# Side-chain replacements in a nanobody against Haze protective factor 1

A loop phenylalanine stands out at this site on Haze protective factor 1 from Streptomyces, its ring surrounded by CDR and framework side chains of the starting nanobody. Beside it lie strands and loops bearing serines and aspartates. Nothing here is measured: all structures and outcomes are computed predictions.

Target sequence: MSGTVSVDRSIFGLDELRREGEEPRAFWTDLPMEGPPLVVGAGVARVLSKAQSHDVSVAVEVRSGRPEGPGEGFELLGSWRYQTGSGEQMVCTMDGPALTFRLREDSGYVLQVWCRGGDTAAARFEELMGQVFPITDLEEYLFVFTPDG

Starting nanobody: QVQLQESGGGLVQTGGSLRLSCKASGRTFGILYMAWSRQAPGKQREFVASIRWRSGTTYYSGSVKGRFTVSRDNAKETVYLQMNDLKPEDSAVYYCAARARTIVDNTARNKTYWGRGTQVTVSS

Modelled complex:
């Protein structure tokens, strides 16, 4: 599952659809906007991009024990436990959902997020800003979910 | 699927002001952000300013920062560019653009739509 996410203010993230009666939550209200490139909470995650406003590619995989490592050039941003509630996931910006996918309800996963291009993205963004619209192809992201049970 | 119509261009003296408008129509529900670019004769098209549709976050090129202001009116599906302290080097065709998510599917896709442009000429 893959698509394009239009990063705003250097952030995008993961939100899970809340069940009826649960507090509404979003990655930009629940998690710090600065700090490590990946921060994870209950049904939320925040990714810090190296560029302020650009389109990134995002792919999502659910693995069952397959070898890790998505290919050359990818850097692991972090590896965290991720607990689902509703199972309905959205990759979001502050402009709303960009991608949707489902995980198993009330289940534990290990979430790994990988990025390719992050080491050059800031410099390339500065070069392109003021020249082109839209700015694309600076960063690629892969979210890998592995069931832990 | 998204049509864009610029207006408000014209002739203005150095130091003057001008306000451009861009009306979006068609399948506008997927618009993520809108932008202004410009192209002078013999030069490549360059980014000027953008505004996020929902958050309102703005971005500006260095050449216009402090002089130009981008804004939007969601109810009218319109974006504006207020241009102050205009200089001869601001003379160009100004194009409106929209970056939008296409028809909802399992794969998110983004596409850029361009307007036809409006001429701004700044005289000495």
């Amino acid at each position: 599952m893959s698509g394009t996410v239009s990063v705003d203010r250097s952030i995008f993230g993961l939100d899970e659809l809340r069940r009826e009666g649960e507090e509404p939550r979003a990655f930009w209200t629940d998690l710090p906007m600065e700090g490590p490139p990946l921060v994870v909470g209950a049904g939320v995650a925040r990714v810090l991009s190296k560029a302020q406003s650009h389109d990134v590619s995002v792919a999502v995989e659910v693995r069952s024990g397959r070898p890790e490592g998505p290919g050359e050039g990818f850097e692991l941003l972090g590896s965290w436990r991720y607990q689902t509630g509703s199972g309905e996931q959205m990759v979001c910006t502050m402009d709303g959902p960009a991608l949707t996918f489902r995980l198993r309800e009330d289940s534990g996963y290990v979430l790994q997020v990988w990025c390719r291009g992050g080491d050059t993205a800031a410099a390339r963004f500065e070069e392109l800003m003021g020249q082109v619209f839209p700015i694309t192809d600076l960063e690629e992201y892969l979210f890998v979910f592995t069931p832990d049970g | 699927q998204v049509q864009l119509q610029e207006s408000g261009g014209g002739l203005v003296q150095t130091g003057g002001s001008l306000r451009l408008s861009c009306k979006a129509s068609g399948r506008t529900f997927g618009i993520l952000y809108m932008a202004w670019s410009r192209q002078a004769p013999g030069k490549q098209r360059e980014f000027v300013a953008s505004i996020r549709w929902r958050s309102g976050t703005t971005y500006y090129s260095g050449s216009v920062k402090g002089r130009f202001t981008v804004s939007r009116d969601n109810a009218k599906e319109t974006v504006y560019l207020q241009m102050n302290d205009l200089k001869p080097e601001d003379s160009a065709v100004y194009y409106c653009a929209a970056r939008a998510r296409t028809i909802v599917d399992n794969t998110a896709r983004n596409k850029t739509y361009w307007g036809r442009g409006t001429q701004v000429t700044v005289s000495s």

Numbering runs sequentially along each chain and follows no antibody scheme. The phenylalanine is target Phe133. Each mutant is built on, and compared with, the template, meaning the best design so far.

## Y59F

This CDR2 replacement is predicted to be advantageous. Binder Tyr59 hydrogen-bonds to target Asp8 and the Arg9 backbone while resting against Gln52, Ser53 and Met129. Phenylalanine gives up those bonds and lies against target Ser53, Phe125 and Met129. Elsewhere, binder Leu32 and Arg101 gain contact with target Asp95. The hydroxyl appears dispensable, though the benefit may involve these wider shifts. Y59F enters the template.

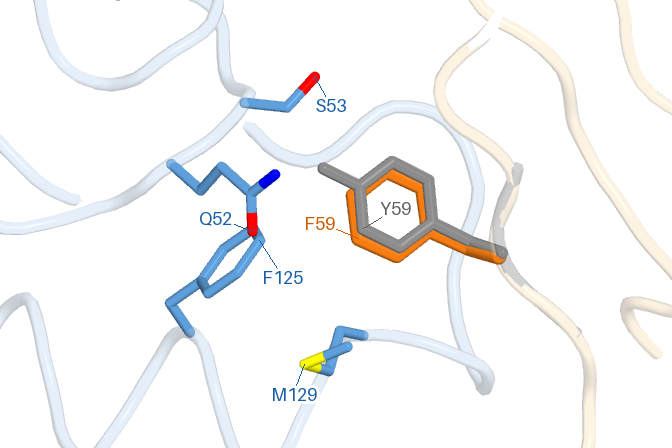
Y59F beside target Gln52, Ser53, Phe125 and Met129, with the old side chain gray, the new one orange and target residues blue. Dashes in these pictures mark polar contacts in a single prediction; the text follows the consensus of the predictions, so the two can differ.

## F59Y+N106G

The pair is predicted to be damaging. Binder Tyr59 recovers its bonds to target Asp8 and Arg9 but leaves Phe125, and binder Arg52 loses its bond to target Ser53. In CDR3, Asn106 only grazes target Thr100, and glycine only grazes target Met1. The two effects cannot be separated, and the template stands.

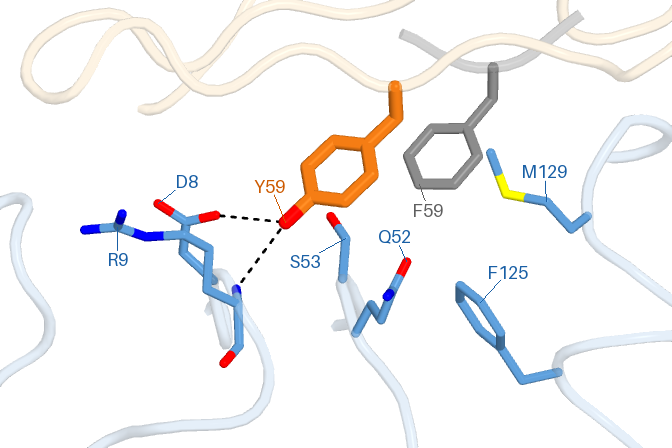
F59Y with target Asp8, Arg9, Gln52, Ser53, Phe125 and Met129.

## F59Y+D105G

Here too the prediction is a damaging change. Tyrosine again trades target Phe125 for bonds to Asp8 and Arg9, while binder Leu32 and Arg101 let go of target Asp95. CDR3 position 105 has no lasting target contact as either residue. The pattern largely undoes the shifts seen with Y59F, although a glycine effect cannot be excluded. Neither replacement is kept.

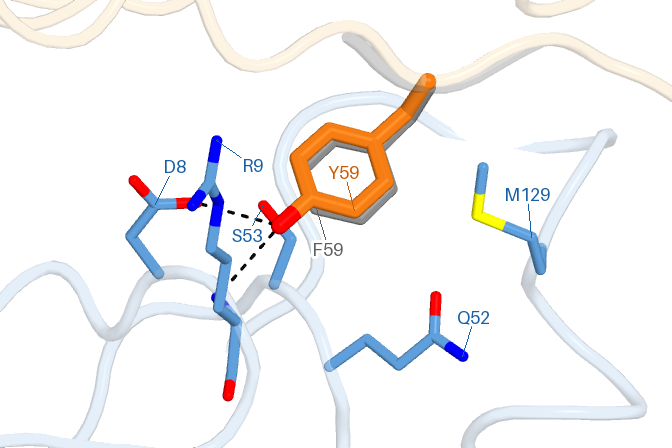
F59Y against target Asp8, Arg9, Gln52, Ser53 and Met129.

## L32Y+R52V

This mutant is predicted to be severely damaging. In the template, CDR1 Leu32 touches target Ser6 and Asp95, while CDR2 Arg52 lies against target Asp8 and hydrogen-bonds to Ser6, Ser53 and the Val7 backbone. The mutant cannot be placed reliably on the target, so its contacts are unknown. A short, nonpolar valine could hardly replace arginine's bonds, but the bulkier tyrosine may also contribute. The template is unchanged.

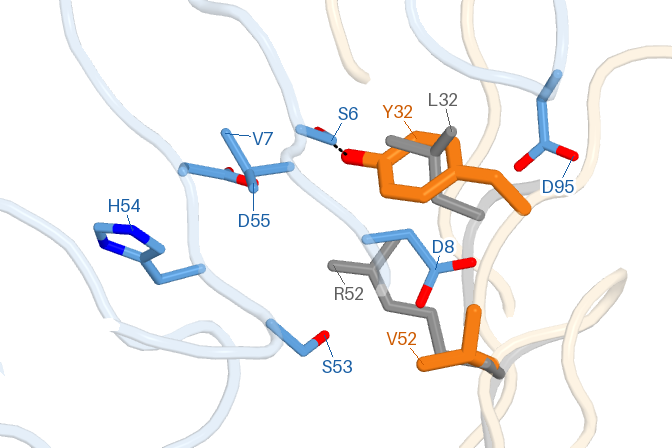
R52V and L32Y with target Ser6, Val7, Asp8, Ser53, His54, Asp55 and Asp95.

## A108S

Serine at this CDR3 position is predicted to be advantageous. Binder Ala108 pairs its backbone with target Thr4 and touches Ala98. Serine preserves both contacts, adds backbone pairing with target Ala98, and makes further hydrogen bonds to the main chain of both residues. A small hydroxyl probably suits this spot because it can satisfy exposed strand backbone without crowding it. A108S joins Y59F in the template.

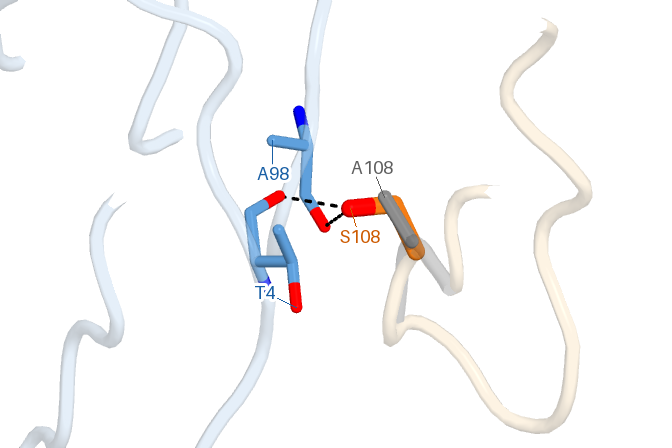
A108S with target Thr4 and Ala98.

## F59Q+S108F

A strongly damaging effect is predicted. Binder Gln59 merely brushes target Gln52, Ser53, Phe125 and Met129, where phenylalanine sits snugly. Binder Phe108 reaches target Ala98 and Leu99 but forfeits the bonds to Thr4 and Ala98, and binder Asn106 loses its backbone pairing with target Thr100. Either the looser packing or the disrupted strand contacts could be responsible. Both replacements are dropped.

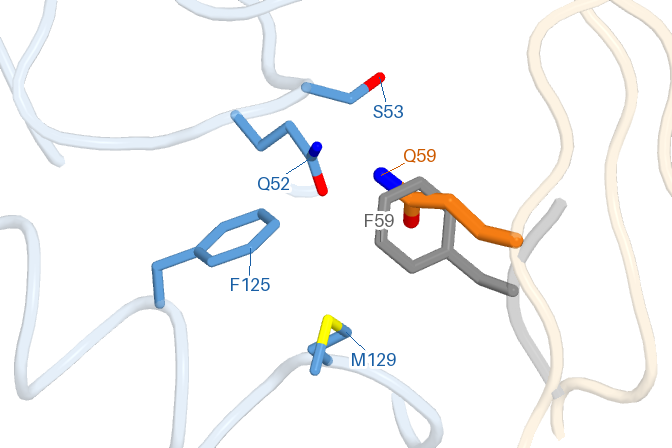
F59Q near target Gln52, Ser53, Phe125 and Met129.

## Y33E+D105G

Together, these replacements are predicted to be advantageous. CDR1 position 33 touches target Phe133 as either tyrosine or glutamate, and binder position 105 still makes no steady contact. Binder Ser50 now meets target Phe133 as binder Ala97 leaves it. Binder Arg99 gains a hydrogen bond to target Ser6, while binder Leu32 and Arg52 lose contacts with target Ser6 and Val7, respectively.

Removing the tyrosine ring may let the pocket settle differently, or glycine may ease the CDR3 conformation. Neither earns the credit alone, and both enter the template.

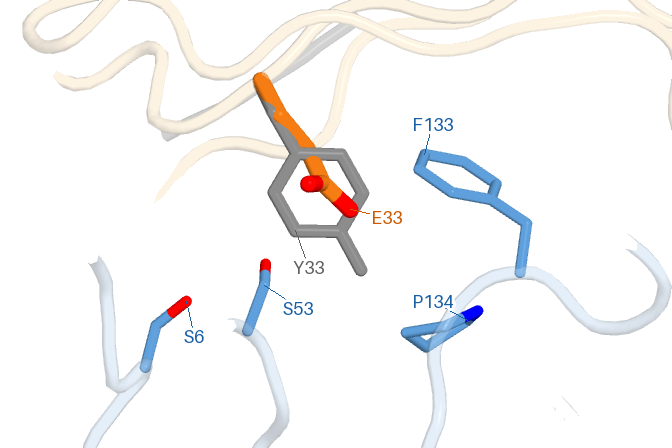
Y33E with target Ser6, Ser53, Phe133 and Pro134.

## S50Y

Tyrosine at this CDR2 position is predicted to be highly damaging. Like serine it touches target Phe133, and it adds a hydrogen bond to target Ser53. However, binder Arg52, Arg99 and Asn110 lose their bonds to target Ser53, Ser6 and Asp55, respectively. The large ring probably disturbs the surrounding polar network, costing more than its new bond returns. Ser50 stays.

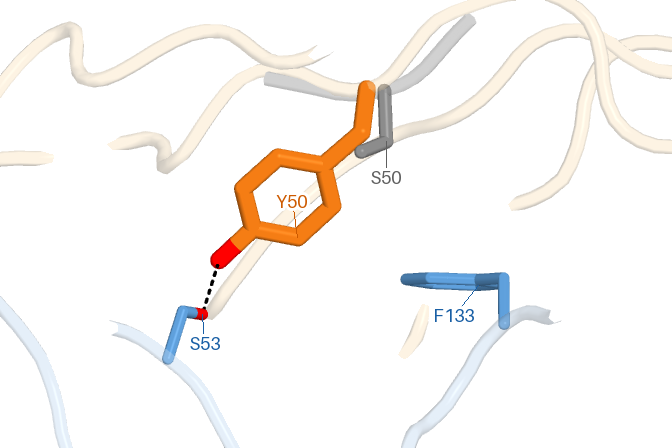
S50Y beside target Ser53 and Phe133.

## L32M

The replacement is predicted to be tolerated, with no clear change. Methionine keeps leucine's contact with target Asp95 and also reaches Ser6. Binder Arg52 regains its bond to the target Val7 backbone, while binder Arg99 loses its bond to target Ser6. A flexible chain of similar size seems to fit equally well. The template retains Leu32.

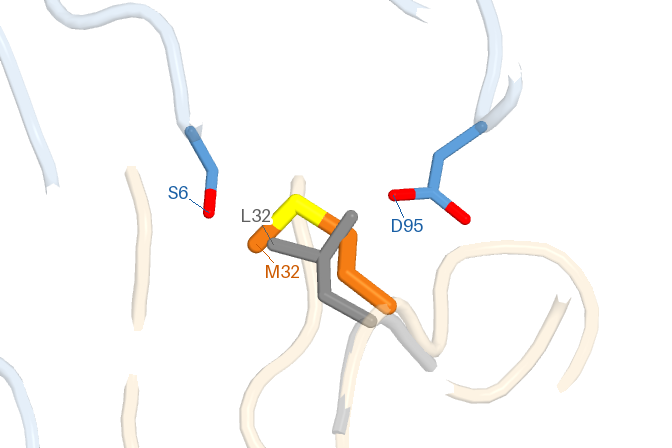
L32M with target Ser6 and Asp95.

## F59Y

On the present template, tyrosine is predicted to be tolerated, making little difference. It again bonds to target Asp8 and Arg9 and leaves Phe125. Unlike in the earlier reversions, binder Leu32 keeps its contact with target Asp95. The earlier preference for phenylalanine therefore seems to depend on the rest of the binder. Phe59 remains.

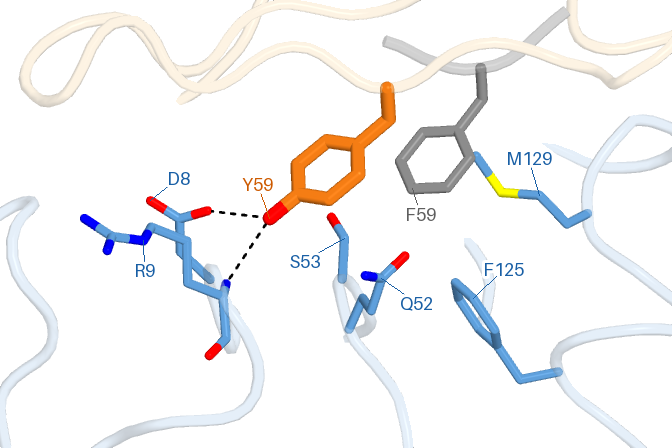
F59Y among target Asp8, Arg9, Gln52, Ser53, Phe125 and Met129.

## F59L

Leucine is predicted to be tolerated, leaving the design about level. It holds target Met129 but gives up Gln52, Ser53 and Phe125. Binder framework Phe47 picks up target Met129 and a backbone bond to Gln131, perhaps offsetting losses that include the bond from binder Asn110 to target Asp55. An aromatic ring appears optional here, though the template keeps it.

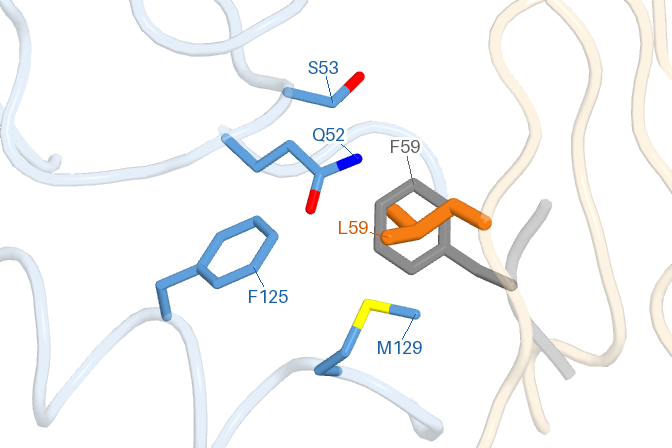
F59L with target Gln52, Ser53, Phe125 and Met129.

## R52H+N110S

This combination is predicted to be severely damaging. Binder Arg52 forms salt bridges with target Asp8 and Asp95 and hydrogen bonds with Ser6 and Ser53. Histidine still touches target Asp8 and bonds to Ser53, but loses the salt bridges and the Ser6 bond. In CDR3, Ser110 scarcely reaches target Asp55, to which asparagine hydrogen-bonds. Both shorter side chains withdraw from acidic partners, a plausible cause that cannot be assigned to either alone. Neither is kept.

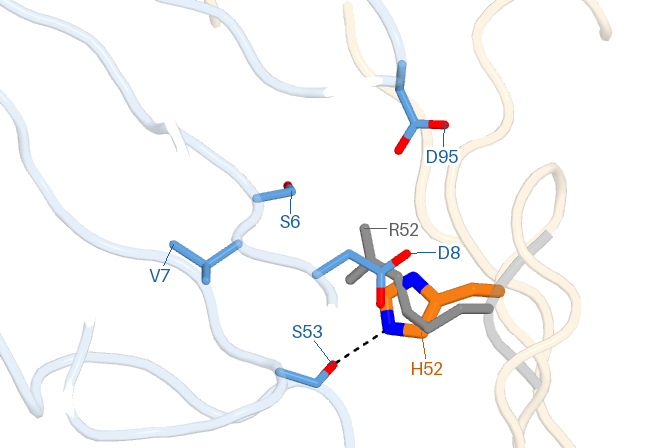
R52H with target Ser6, Val7, Asp8, Ser53 and Asp95.

## L32Y

Alone, this replacement is predicted to be strongly damaging. Tyrosine touches target Ser6 as well as Asp95, and binder Arg99 loses its bond to target Ser6. The tolerated methionine does the same, so the contacts do not explain the difference. A rigid, bulky ring may simply fit poorly. The result also means that the damage from L32Y+R52V cannot be pinned on losing arginine. Leu32 stays.

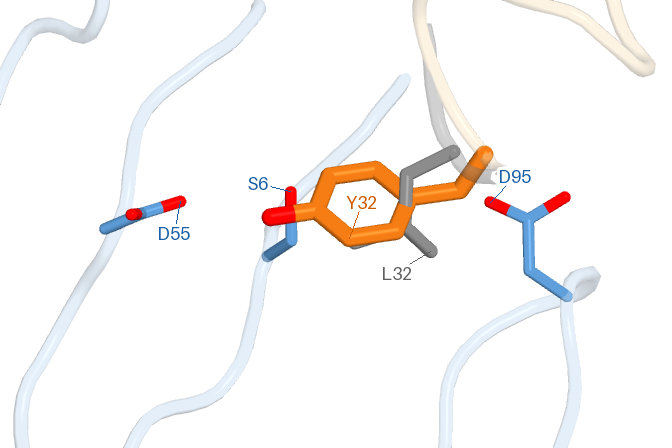
L32Y near target Ser6, Asp55 and Asp95.

## T57I

Isoleucine in this part of CDR2 is predicted to be tolerated, without evident gain. Binder Thr57 skims target Asp8, Arg9 and Gln52, whereas isoleucine settles against Arg9 and Gln52. Extra nonpolar contact with these polar loop residues apparently adds little, and the template keeps threonine.

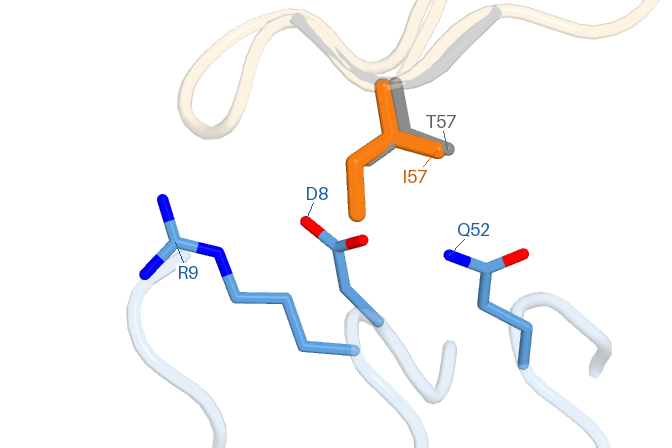
T57I with target Asp8, Arg9 and Gln52.

## E33Q

The amide is predicted to be tolerated, with an essentially unchanged result. Glutamine touches target Phe133 as glutamate does. Binder Leu32, Arg52 and Ala97 regain contacts with target Ser6, Val7 and Phe133, respectively, while binder Arg99 loses its bond to target Ser6. This suggests that neither that bond nor the negative charge is essential to the benefit of Y33E+D105G. Glu33 is retained.

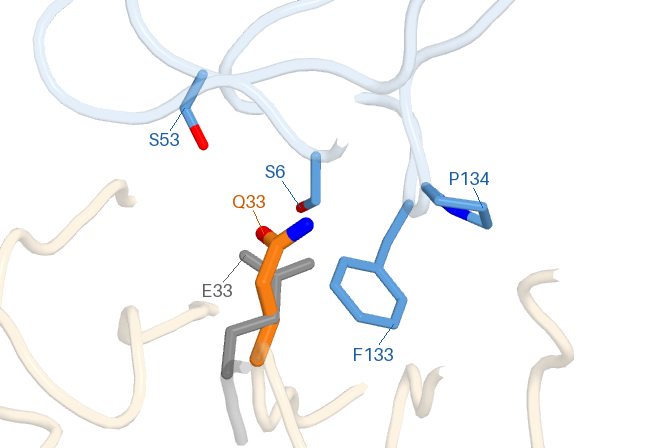
E33Q with target Ser6, Ser53, Phe133 and Pro134.

## Y33E+Y59F+D105G+A108S

The best design carries these four replacements. It is predicted to be far better than the starting nanobody, and its interface is modelled with confidence.

Final nanobody: QVQLQESGGGLVQTGGSLRLSCKASGRTFGILEMAWSRQAPGKQREFVASIRWRSGTTFYSGSVKGRFTVSRDNAKETVYLQMNDLKPEDSAVYYCAARARTIVGNTSRNKTYWGRGTQVTVSS

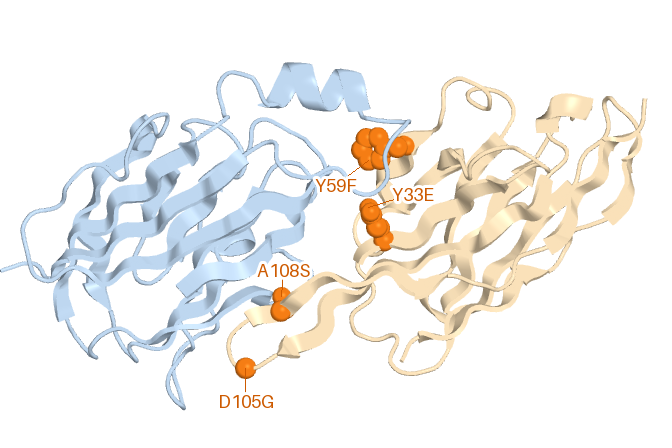
The whole final complex, with the target pale blue, the binder pale orange and the side chains that differ from the start as orange spheres.

## What the predictions favor

Around target Phe133, the predictions favor a pocket of binder Glu33, Ala35, Phe47, Ser50 and Arg99. Position 33 accepts glutamate or glutamine, while position 50 does much better with small serine than with tyrosine.

The target's aspartates are met by positive charges and hydrogen-bond donors. Binder Arg52 bridges target Asp8 and Asp95, and binder Arg99 and Asn110 engage target Asp55. The case for keeping these rests on contacts and paired replacements, since none is changed alone.

Along target Ala98 to Thr100, the predictions favor close backbone pairing with CDR3 and a small hydroxyl side chain at binder position 108. Binder position 59 suits a side chain that packs against target Met129: phenylalanine, or, in the final template, tyrosine or leucine. Binder position 32 takes leucine or methionine, and position 57 takes threonine or isoleucine.

The changes to avoid are tyrosine at binder position 32 or 50 and the pairs F59Q+S108F and R52H+N110S. An added contact does not by itself make a better predicted design, particularly when it comes at the expense of existing polar bonds.